# Mutating a nanobody against a TfoX N-terminal domain-containing protein

Target, a TfoX N-terminal domain-containing protein from a Rhodospirillaceae bacterium: MTKHAYQRQLEALITATEIPGRCEITYKSVFGAVAAYADGEIFMTCGNFGLALKLPGDVCATLMAMGTGSPLKYFEKGHIKRNYVVLHDHALNDRARMKRLLDNSLAFIQDGRS

Starting nanobody (VHH): EVQLQESGGGLVQAGGSLRLSCAASGRTLSDYTMGWFRQAPGKEREFVAEIDWSDGDTYYADSVKGRFTISRDNAKNTVYLQMNSLKPEDTAVYYCAAKELMRGEWDYWGQGTQVTVSS

Folding the sequences together gives this model.
């Protein structure tokens, strides 16, 4: 999948969930992934590992226990990224849940900045 | 293709500090996860520190946590390893390395810089 396809997936999700207009959304593309940033803080990334959201640790644990998410590793033999969850397709296709998760992600990264 | 060159190694007394630099050329280092490794004589190369391409998160080997700090200056296309409270067991050749998501391996390496910590 090309970097344009990853970015379109992130953009489509952001548009469909009506993220608040106060955030400046920017993207960074590398070989194999795109990351989305709100006011300079990463909150979402997509690549060959799937689509991952930065969330509070307890929310990540709950999603994994429910079977709707998996840990994020950028590299197969690499570190698990703390506070990220790779969302499975049934979660990605649930618009109301995705809106709540994206709102939670944006609130989480704003707290981390202050 | 990224090329990496380490500098800043040398001889230092135990308890001292050194800062290693790794200058990148050919590509911008911000596109890579960057790392430091070391190899003492007769031992396997071991992971020391890593800094993430996406958010700048850092990871350290247990043996160096609290003493070493990896950082990156994108404007200078350089990654650093600040080494404090050095011990004789830190004596090694230190290597800078880079990996990209597409390949998933540490495919790009510098030539190394010697760090020697005297007791």
């Amino acid at each position: 999948m090309t970097k344009h396809a990853y970015q379109r997936q992130l953009e489509a999700l952001i548009t469909a969930t009506e993220i608040p207009g106060r955030c400046e959304i920017t993207y960074k593309s590398v070989f194999g992934a795109v990351a989305a940033y709100a006011d300079g803080e990463i909150f979402m990334t997509c690549g060959n590992f799937g689509l991952a959201l930065k969330l509070p640790g307890d929310v990540c644990a709950t999603l994994m226990a429910m079977g709707t998410g998996s840990p994020l590793k950028y590299f197969e033999k690499g570190h698990i990224k703390r506070n990220y969850v790779v969302l499975h397709d049934h979660a990605l296709n649930d618009r109301a849940r995705m809106k709540r998760l994206l709102d939670n992600s944006l609130a989480f990264i704003q707290d981390g900045r202050s | 293709e990224v090329q990496l060159q380490e500098s800043g190694g040398g001889l230092v007394q135990a308890g001292g500090s050194l800062r290693l630099s790794c200058a990148a050329s050919g590509r911008t280092l911000s596109d890579y996860t960057m790392g430091w490794f070391r190899q003492a004589p007769g031992k396997e190369r071991e992971f020391v520190a890593e800094i993430d391409w996406s958010d700048g998160d850092t990871y350290y080997a247990d043996s160096v946590k609290g003493r070493f700090t990896i950082s990156r200056d994108n404007a200078k296309n350089t990654v650093y390893l600040q080494m404090n409270s050095l011990k004789p067991e830190d004596t090694a050749v230190y290597y800078c390395a880079a990996k990209e998501l597409m390949r998933g391996e540490w495919d790009y390496w510098g030539q190394g810089t010697q760090v020697t910590v005297s007791s």

The site on the target combines strand residues, including Lys28, Val30, Ala33 and Tyr37, with loops bearing Phe31, Gly32 and the stretch from Tyr74 to Arg82. It offers nonpolar surface alongside positively charged side chains, and all three of the nanobody's CDR loops touch it. Numbering runs sequentially along each chain and follows no antibody scheme.

All structures and outcomes here are model predictions, so experiments might show something different. Every mutation is in the binder, and each mutant is compared with the parent sequence, the best design up to that point.

## p.Asp31Glu + p.Thr33Phe

In CDR1, Asp31 rests against the target's Val30 and Thr33 against its Phe75. The mutant is predicted to be strongly deleterious, and no reliable pose emerges. Glutamate adds just one methylene, so the bulky phenylalanine is the more natural suspect, but the pair cannot be separated.

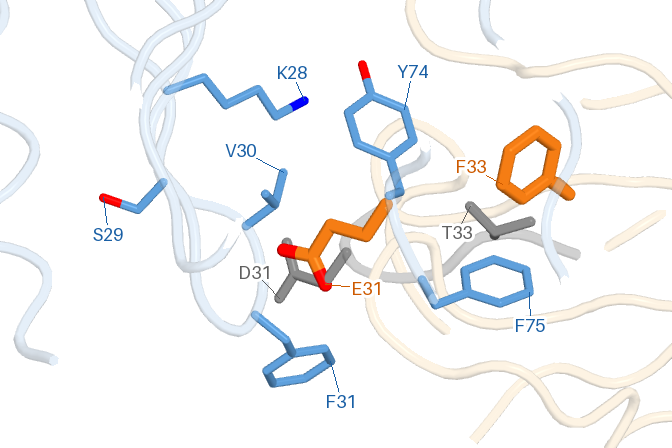
The binder's p.Asp31Glu + p.Thr33Phe near target Val30 and Phe75, with old side chains in gray, new ones in orange and target residues in blue. Here and below, any dashes link polar atoms that lie close in one sampled model; a bond that most other predictions lack is treated as absent in the text.

## p.Asp52Glu + p.Tyr59Asp

Asp52 in CDR2 contacts target Tyr74 and Lys81, forming a salt bridge with the lysine, while Tyr59 lies against target His79. By the model, this mutant is far less likely to bind. Its placement is uncertain. A longer acid may misalign the salt bridge, and aspartate cannot replace an aromatic face.

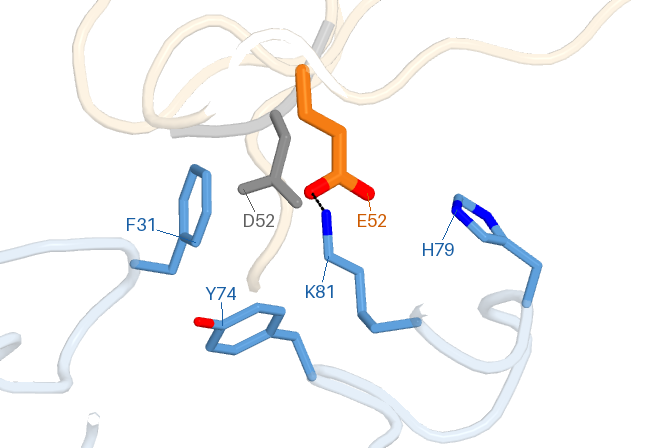
The p.Asp52Glu mutation with target Tyr74, His79 and Lys81.

## p.Tyr59Leu + p.Leu101Gln

Tyr59 again gives up its ring beside target His79, and the second change is in CDR3, where Leu101 sits among target Gly32, Ala33, Tyr74 and Phe75. The pair is predicted to be severely damaging, leaving no trustworthy complex. Burying a polar amide in that nonpolar patch could be costly, as could losing the ring.

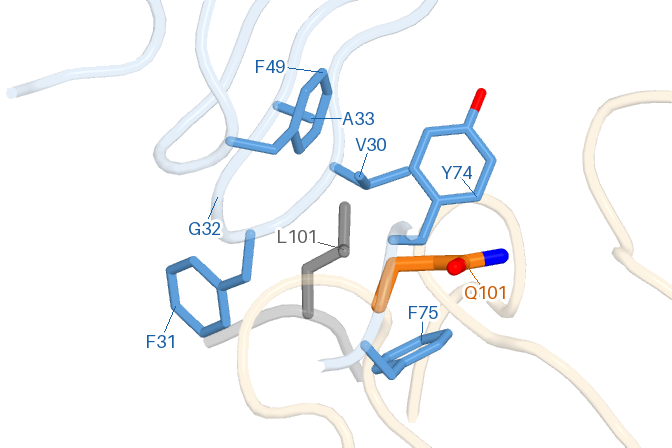
The p.Leu101Gln mutation, overlaid on the parent's pose, near target Gly32, Ala33, Tyr74 and Phe75.

## p.Tyr59Gln + p.Leu101Trp

The same positions change, with an amide replacing the ring against target His79 and an indole replacing the leucine beside target Tyr74 and Phe75. The result is far inferior by the score, and the model cannot dock it convincingly. Tryptophan is hydrophobic but may be too large, and the loss of Tyr59 remains an alternative explanation.

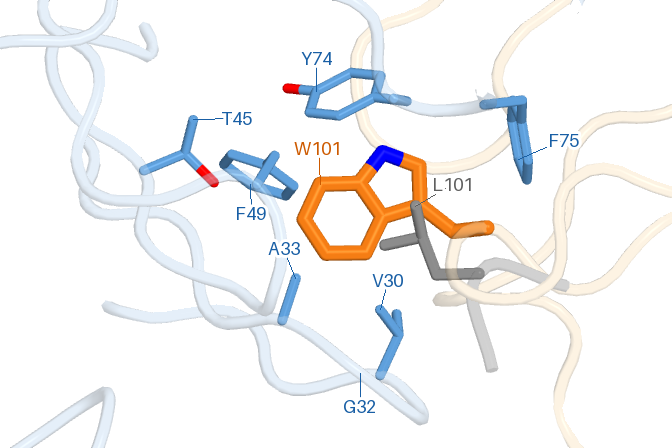
The p.Leu101Trp mutation on the parent's pose, with target Ala33, Phe49, Tyr74 and Phe75.

## p.Asp52Tyr + p.Lys99Tyr

Tyrosines replace Asp52, a salt-bridge partner of target Lys81, and Lys99 in CDR3, which touches target Phe75. Much weaker binding is predicted, with no dependable pose. Tyrosine cannot supply the negative charge at 52, and two new rings may crowd the interface.

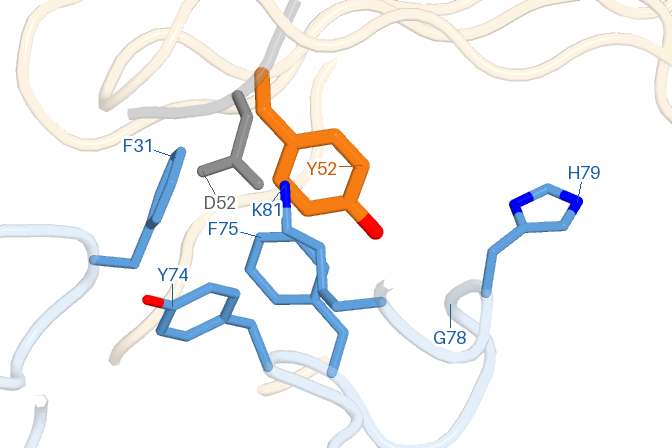
The p.Asp52Tyr mutation among target Tyr74, Phe75, His79 and Lys81.

## p.Ser30Ala + p.Leu101Ile

Ser30 in CDR1 hydrogen-bonds to target Lys28 through its backbone, and Leu101 contacts target Gly32, Ala33, Tyr74 and Phe75. This combination is predicted to be beneficial and becomes the parent sequence.

Ala30 keeps the backbone bond, which needs no hydroxyl, and Ile101 touches the same residues as leucine did. These contacts do not explain the gain. Isoleucine's branching might fit the patch better, but neither mutation is tested alone.

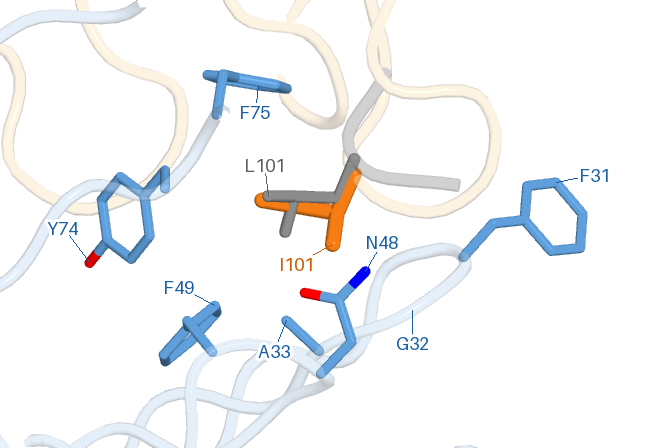
The p.Leu101Ile mutation beside target Gly32, Ala33, Tyr74 and Phe75.

## p.Ile101Lys + p.Met102Ser

In the new parent, Ile101 occupies the nonpolar patch, while Met102 touches target Phe31 and Gly32 and shares a main-chain hydrogen bond with Phe31. The mutant is predicted to bind much more weakly. No credible arrangement is found, plausibly because a charge and a small hydroxyl replace the hydrophobic tip of CDR3.

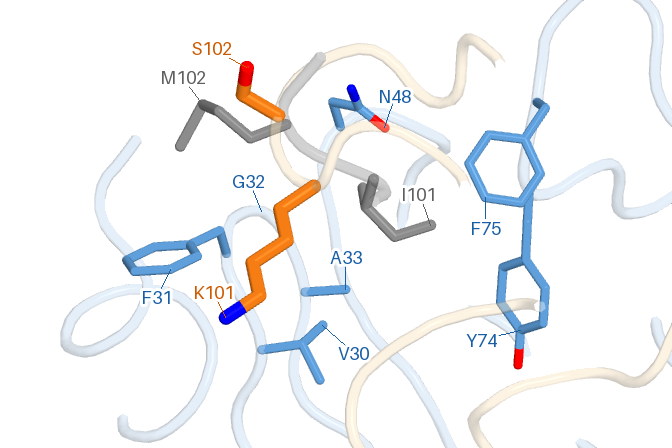
The p.Ile101Lys + p.Met102Ser pair, superposed on the parent's pose, near target Phe31, Gly32 and Tyr74.

## p.Ala30Gly + p.Ser54Asp

Ala30 holds the backbone bond to target Lys28. Ser54 in CDR2 bonds through its backbone to target Tyr37, and both hydrogen-bonds to and leans on target Tyr74. The changes are predicted to be highly deleterious, and the pose is unresolved. Glycine may loosen CDR1, while aspartate may suit serine's niche poorly and repel the binder's neighboring acids.

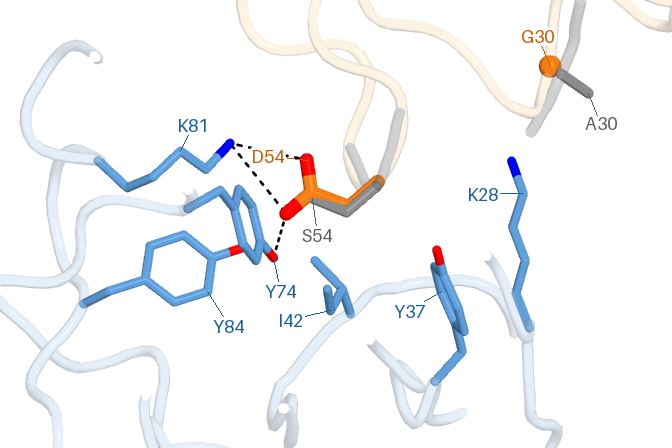
The p.Ala30Gly + p.Ser54Asp pair with target Lys28, Tyr37 and Tyr74.

## p.Ile101Phe + p.Met102Ser

Ile101, against target Gly32, Ala33, Tyr74 and Phe75, becomes aromatic, and Met102, against target Phe31 and Gly32, again becomes serine. The mutant is inferior by the score, so the parent stays.

Phe101 keeps isoleucine's partners and also reaches target Val30 and Phe49. Ser102 still touches Phe31 but loses the main-chain bond and the Gly32 contact, which may outweigh the added packing. Since p.Ile101Lys + p.Met102Ser differs only at 101 and fares much worse than the same parent, phenylalanine appears to suit that position better than lysine.

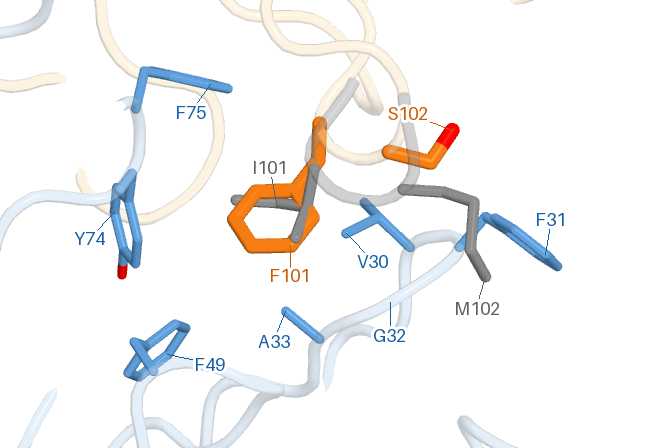
The p.Ile101Phe + p.Met102Ser pair among target Val30, Phe31, Phe49, Tyr74 and Phe75.

## p.Ser54Tyr + p.Met102Phe

Aromatic rings replace Ser54, bonded to target Tyr37 and Tyr74, and Met102, beside target Phe31 and Gly32. The model finds binding far less likely and settles on no firm pose. Tyrosine probably overfills the space at 54, and phenylalanine lacks methionine's flexibility.

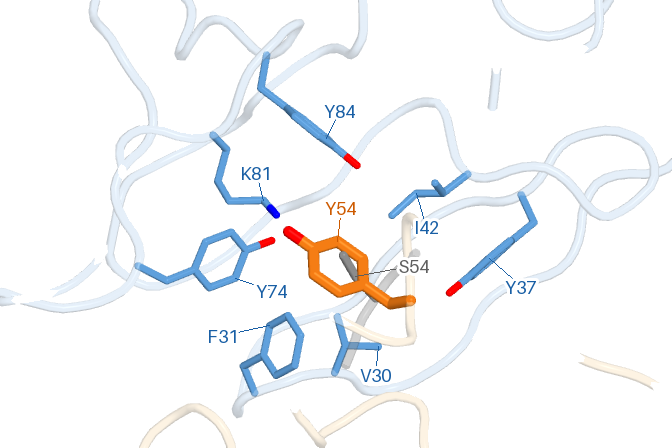
The p.Ser54Tyr mutation near target Tyr37, Ile42, Tyr74 and Tyr84.

## p.Asp31Tyr + p.Glu100Trp

Asp31 touches target Val30, and Glu100 in CDR3 touches target Phe31. Exchanging both for aromatics is predicted to be very damaging, with no reliable complex to inspect. Although both partners are nonpolar, the rings may not fit, and removing two acids could reduce attraction to this basic site.

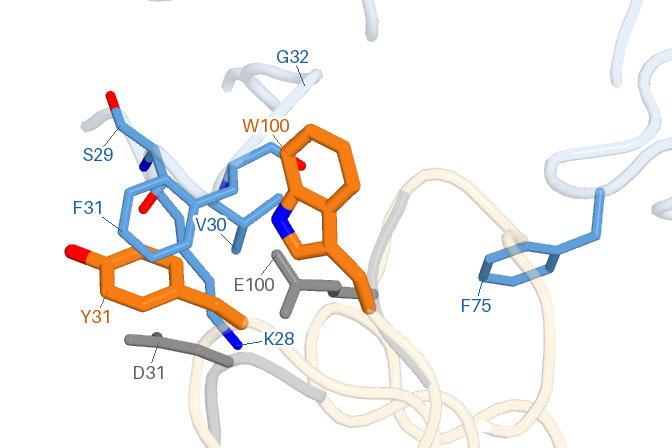
The p.Asp31Tyr + p.Glu100Trp pair, laid onto the parent's pose, beside target Val30 and Phe31.

## p.Asp55Trp + p.Gly104His

Asp55 in CDR2 forms a salt bridge with target Lys81 and a hydrogen bond with target Tyr84, whereas Gly104 in CDR3 only grazes target Phe75. This mutant is greatly inferior by the score and cannot be placed with confidence. Tryptophan cannot reproduce the carboxylate's interactions, and histidine may restrict a bend that glycine allows.

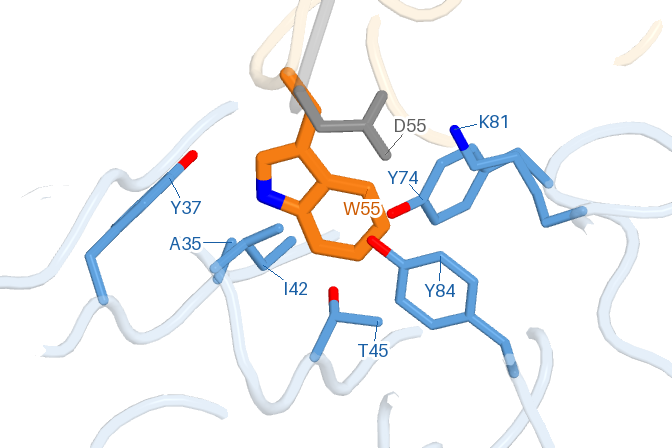
The p.Asp55Trp mutation, overlaid on the parent's pose, with target Tyr37, Lys81 and Tyr84.

## p.Asp31Tyr + p.Asp57Glu

Tyrosine again replaces Asp31 beside target Val30, now with a longer acid at Asp57, another CDR2 salt-bridge partner of target Lys81. Predicted binding is much weaker, and the docking is uncertain. Tyr31 recurring in a poor mutant casts suspicion on it, though glutamate could also overshoot the lysine.

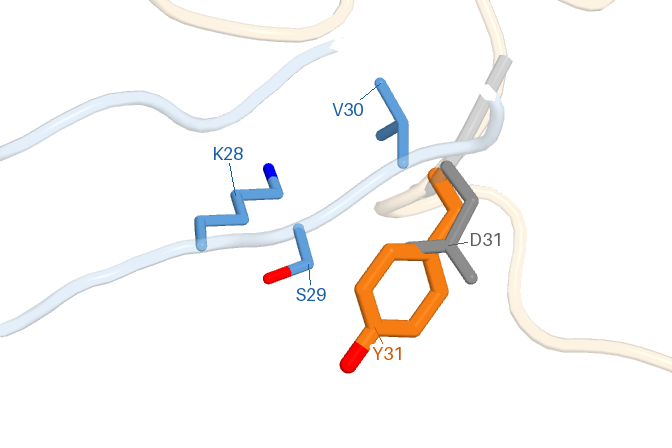
The p.Asp31Tyr mutation beside target Lys28, Ser29 and Val30.

## p.Ala30Leu + p.Ser54Pro

Both original residues make backbone hydrogen bonds, Ala30 to target Lys28 and Ser54 to target Tyr37, and the serine also bonds to target Tyr74. The pair is predicted to be strongly deleterious. No convincing pose remains. Proline has neither a hydroxyl nor a backbone NH and may distort CDR2, while leucine's share is unknown.

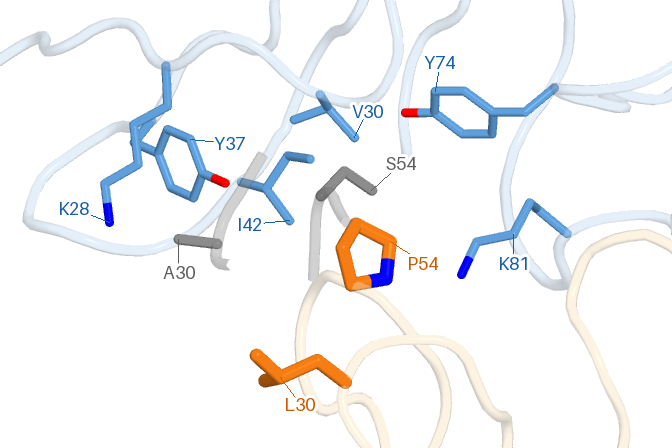
The p.Ala30Leu + p.Ser54Pro pair near target Lys28, Tyr37 and Tyr74.

## p.Trp53Val + p.Tyr59Thr

Trp53 in CDR2 spreads across target Lys28, Val30, Ala33, Ala35 and Tyr74, and its backbone bonds to Lys28. Tyr59 covers target His79. With both shortened, the nanobody is far less likely to bind, by the model, and has no well-defined placement. Valine is probably too small to cover the indole's surface, and threonine removes another ring.

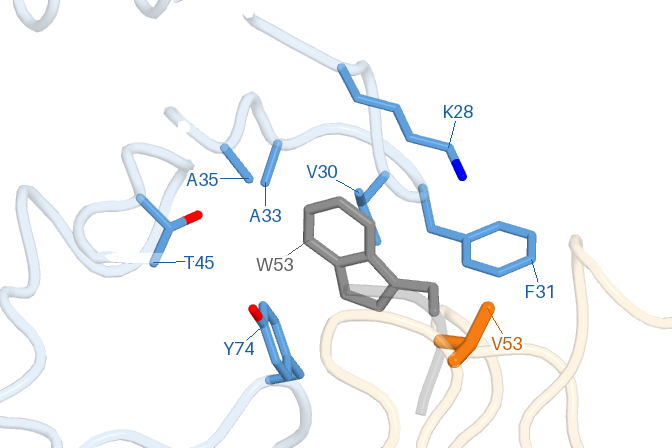
The p.Trp53Val mutation with target Lys28, Val30, Ala33, Ala35 and Tyr74.

## p.Ala30Gln + p.Thr33Phe

Ala30 is backbone-bonded to target Lys28, and Thr33 abuts target Phe75. Enlarging both is predicted to be severely damaging, without a trustworthy pose. Phe33 has now fared badly with two different partners, which suggests, without proving, a lack of room there.

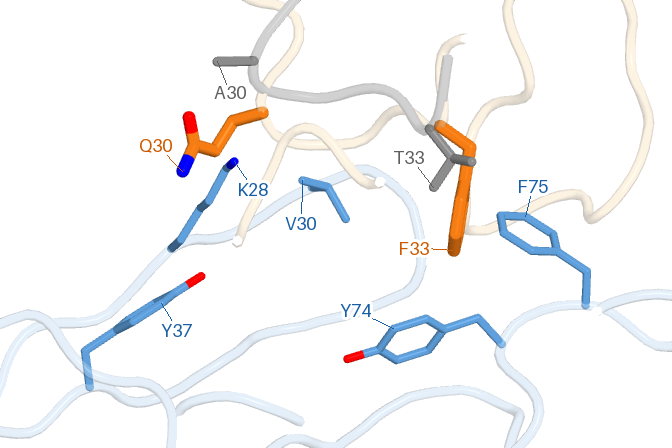
The p.Ala30Gln + p.Thr33Phe pair on the parent's pose, near target Lys28 and Phe75.

## p.Thr33Trp + p.Tyr59Gln

Thr33, next to target Phe75, becomes an indole, and Tyr59, against target His79, becomes an amide. The mutant is predicted to bind far more weakly, and its orientation is unsettled. Crowding at 33 and loss of the ring at 59 would each fit the earlier results.

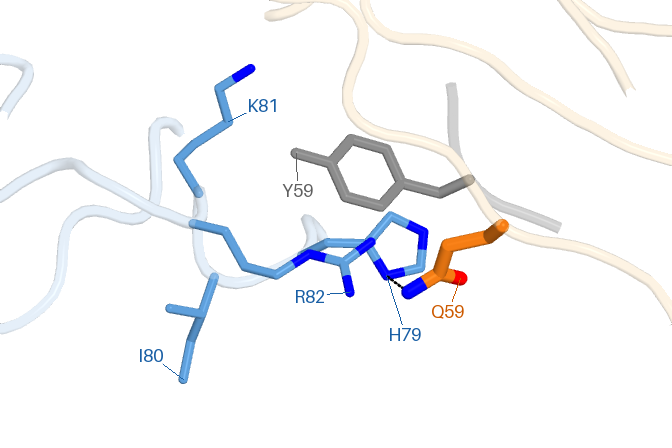
The p.Tyr59Gln mutation alongside target His79, Ile80, Lys81 and Arg82.

## p.Asp31Leu + p.Thr33His

These CDR1 mutations alter Asp31's contact with target Val30 and Thr33's with target Phe75. By the score, the mutant is markedly inferior, and it yields no dependable complex. Leucine would seem to suit valine, but it removes a charge, and histidine puts another ring where space may be limited.

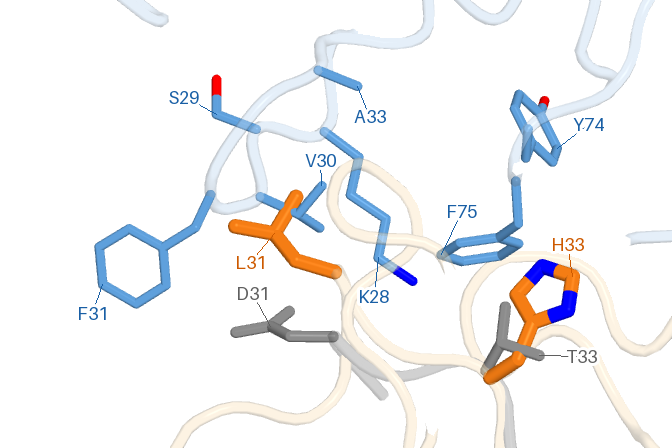
The p.Asp31Leu + p.Thr33His pair, superposed on the parent's pose, with target Val30 and Phe75.

## p.Lys99Asn + p.Ile101Phe

Lys99 touches target Phe75, and Ile101 lies against target Gly32, Ala33, Tyr74 and Phe75. The combination is predicted to be advantageous and is carried forward.

Asn99 keeps the Phe75 contact, but CDR3 rearranges. Phe101 now rests on target Phe31. Met102 gives up its packing and main-chain bond there and lies against target Gly32, Ala33 and Tyr74, with a backbone bond to target Asn48. Elsewhere, the binder's Glu50 gains packing against target His79, Thr58 bonds through its backbone to target Arg82, and Tyr59 bonds to that arginine's backbone. Asp52 loses contact with target Tyr74.

Phe101 accompanied a predicted loss when paired with Ser102, so its value may depend on having methionine to take over the nonpolar patch. Removing a positive charge near a basic surface could also help. Neither mutation can be credited alone.

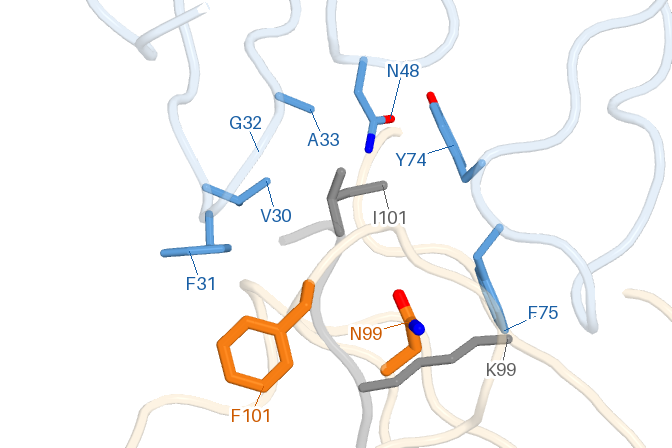
The p.Lys99Asn + p.Ile101Phe pair with target Phe31, Gly32, Ala33, Tyr74 and Phe75.

## The final design

The best design overall carries p.Ser30Ala + p.Lys99Asn + p.Leu101Phe relative to the start. It is far superior to the starting nanobody by the score, and its interface is modelled with confidence.

Final sequence: EVQLQESGGGLVQAGGSLRLSCAASGRTLADYTMGWFRQAPGKEREFVAEIDWSDGDTYYADSVKGRFTISRDNAKNTVYLQMNSLKPEDTAVYYCAANEFMRGEWDYWGQGTQVTVSS

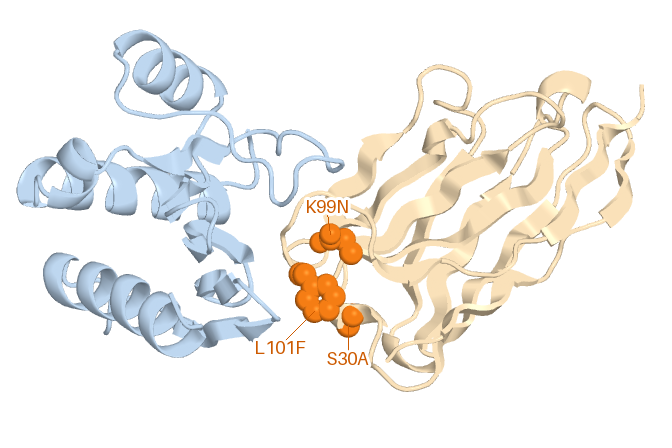
The whole final complex, with the target in pale blue, the binder in pale orange and side chains that differ from the start as orange spheres.

## What this target wants from a binder

The predictions favor keeping CDR2 intact. The binder's Trp53 supplies a broad aromatic surface over the target's strands, and small, polar Ser54 bonds to target Tyr37 and Tyr74. Short acids at 52, 55 and 57 surround target Lys81, with Asp57 also reaching target Arg82. The binder's Glu50, Tyr59 and framework Phe47 meet target His79.

In CDR3, the predictions favor hydrophobic residues at 101 and 102, best realized as phenylalanine on target Phe31 and methionine against target Gly32, Ala33 and Tyr74. Neutral Asn99 and aromatic Trp106 touch target Phe75. In CDR1, they favor compact residues, with Ala30 bonding to target Lys28, Asp31 on target Val30 and Thr33 on target Phe75.

The models disfavor mutants with rings at binder positions 31, 33 or 54, altered CDR2 acids, smaller residues at 53 or 59, polar residues at 101 or 102, or tryptophan at 101. Because every mutant changes two positions, these warnings are inferences from pairs, and they are firmest where the same position recurs with different partners.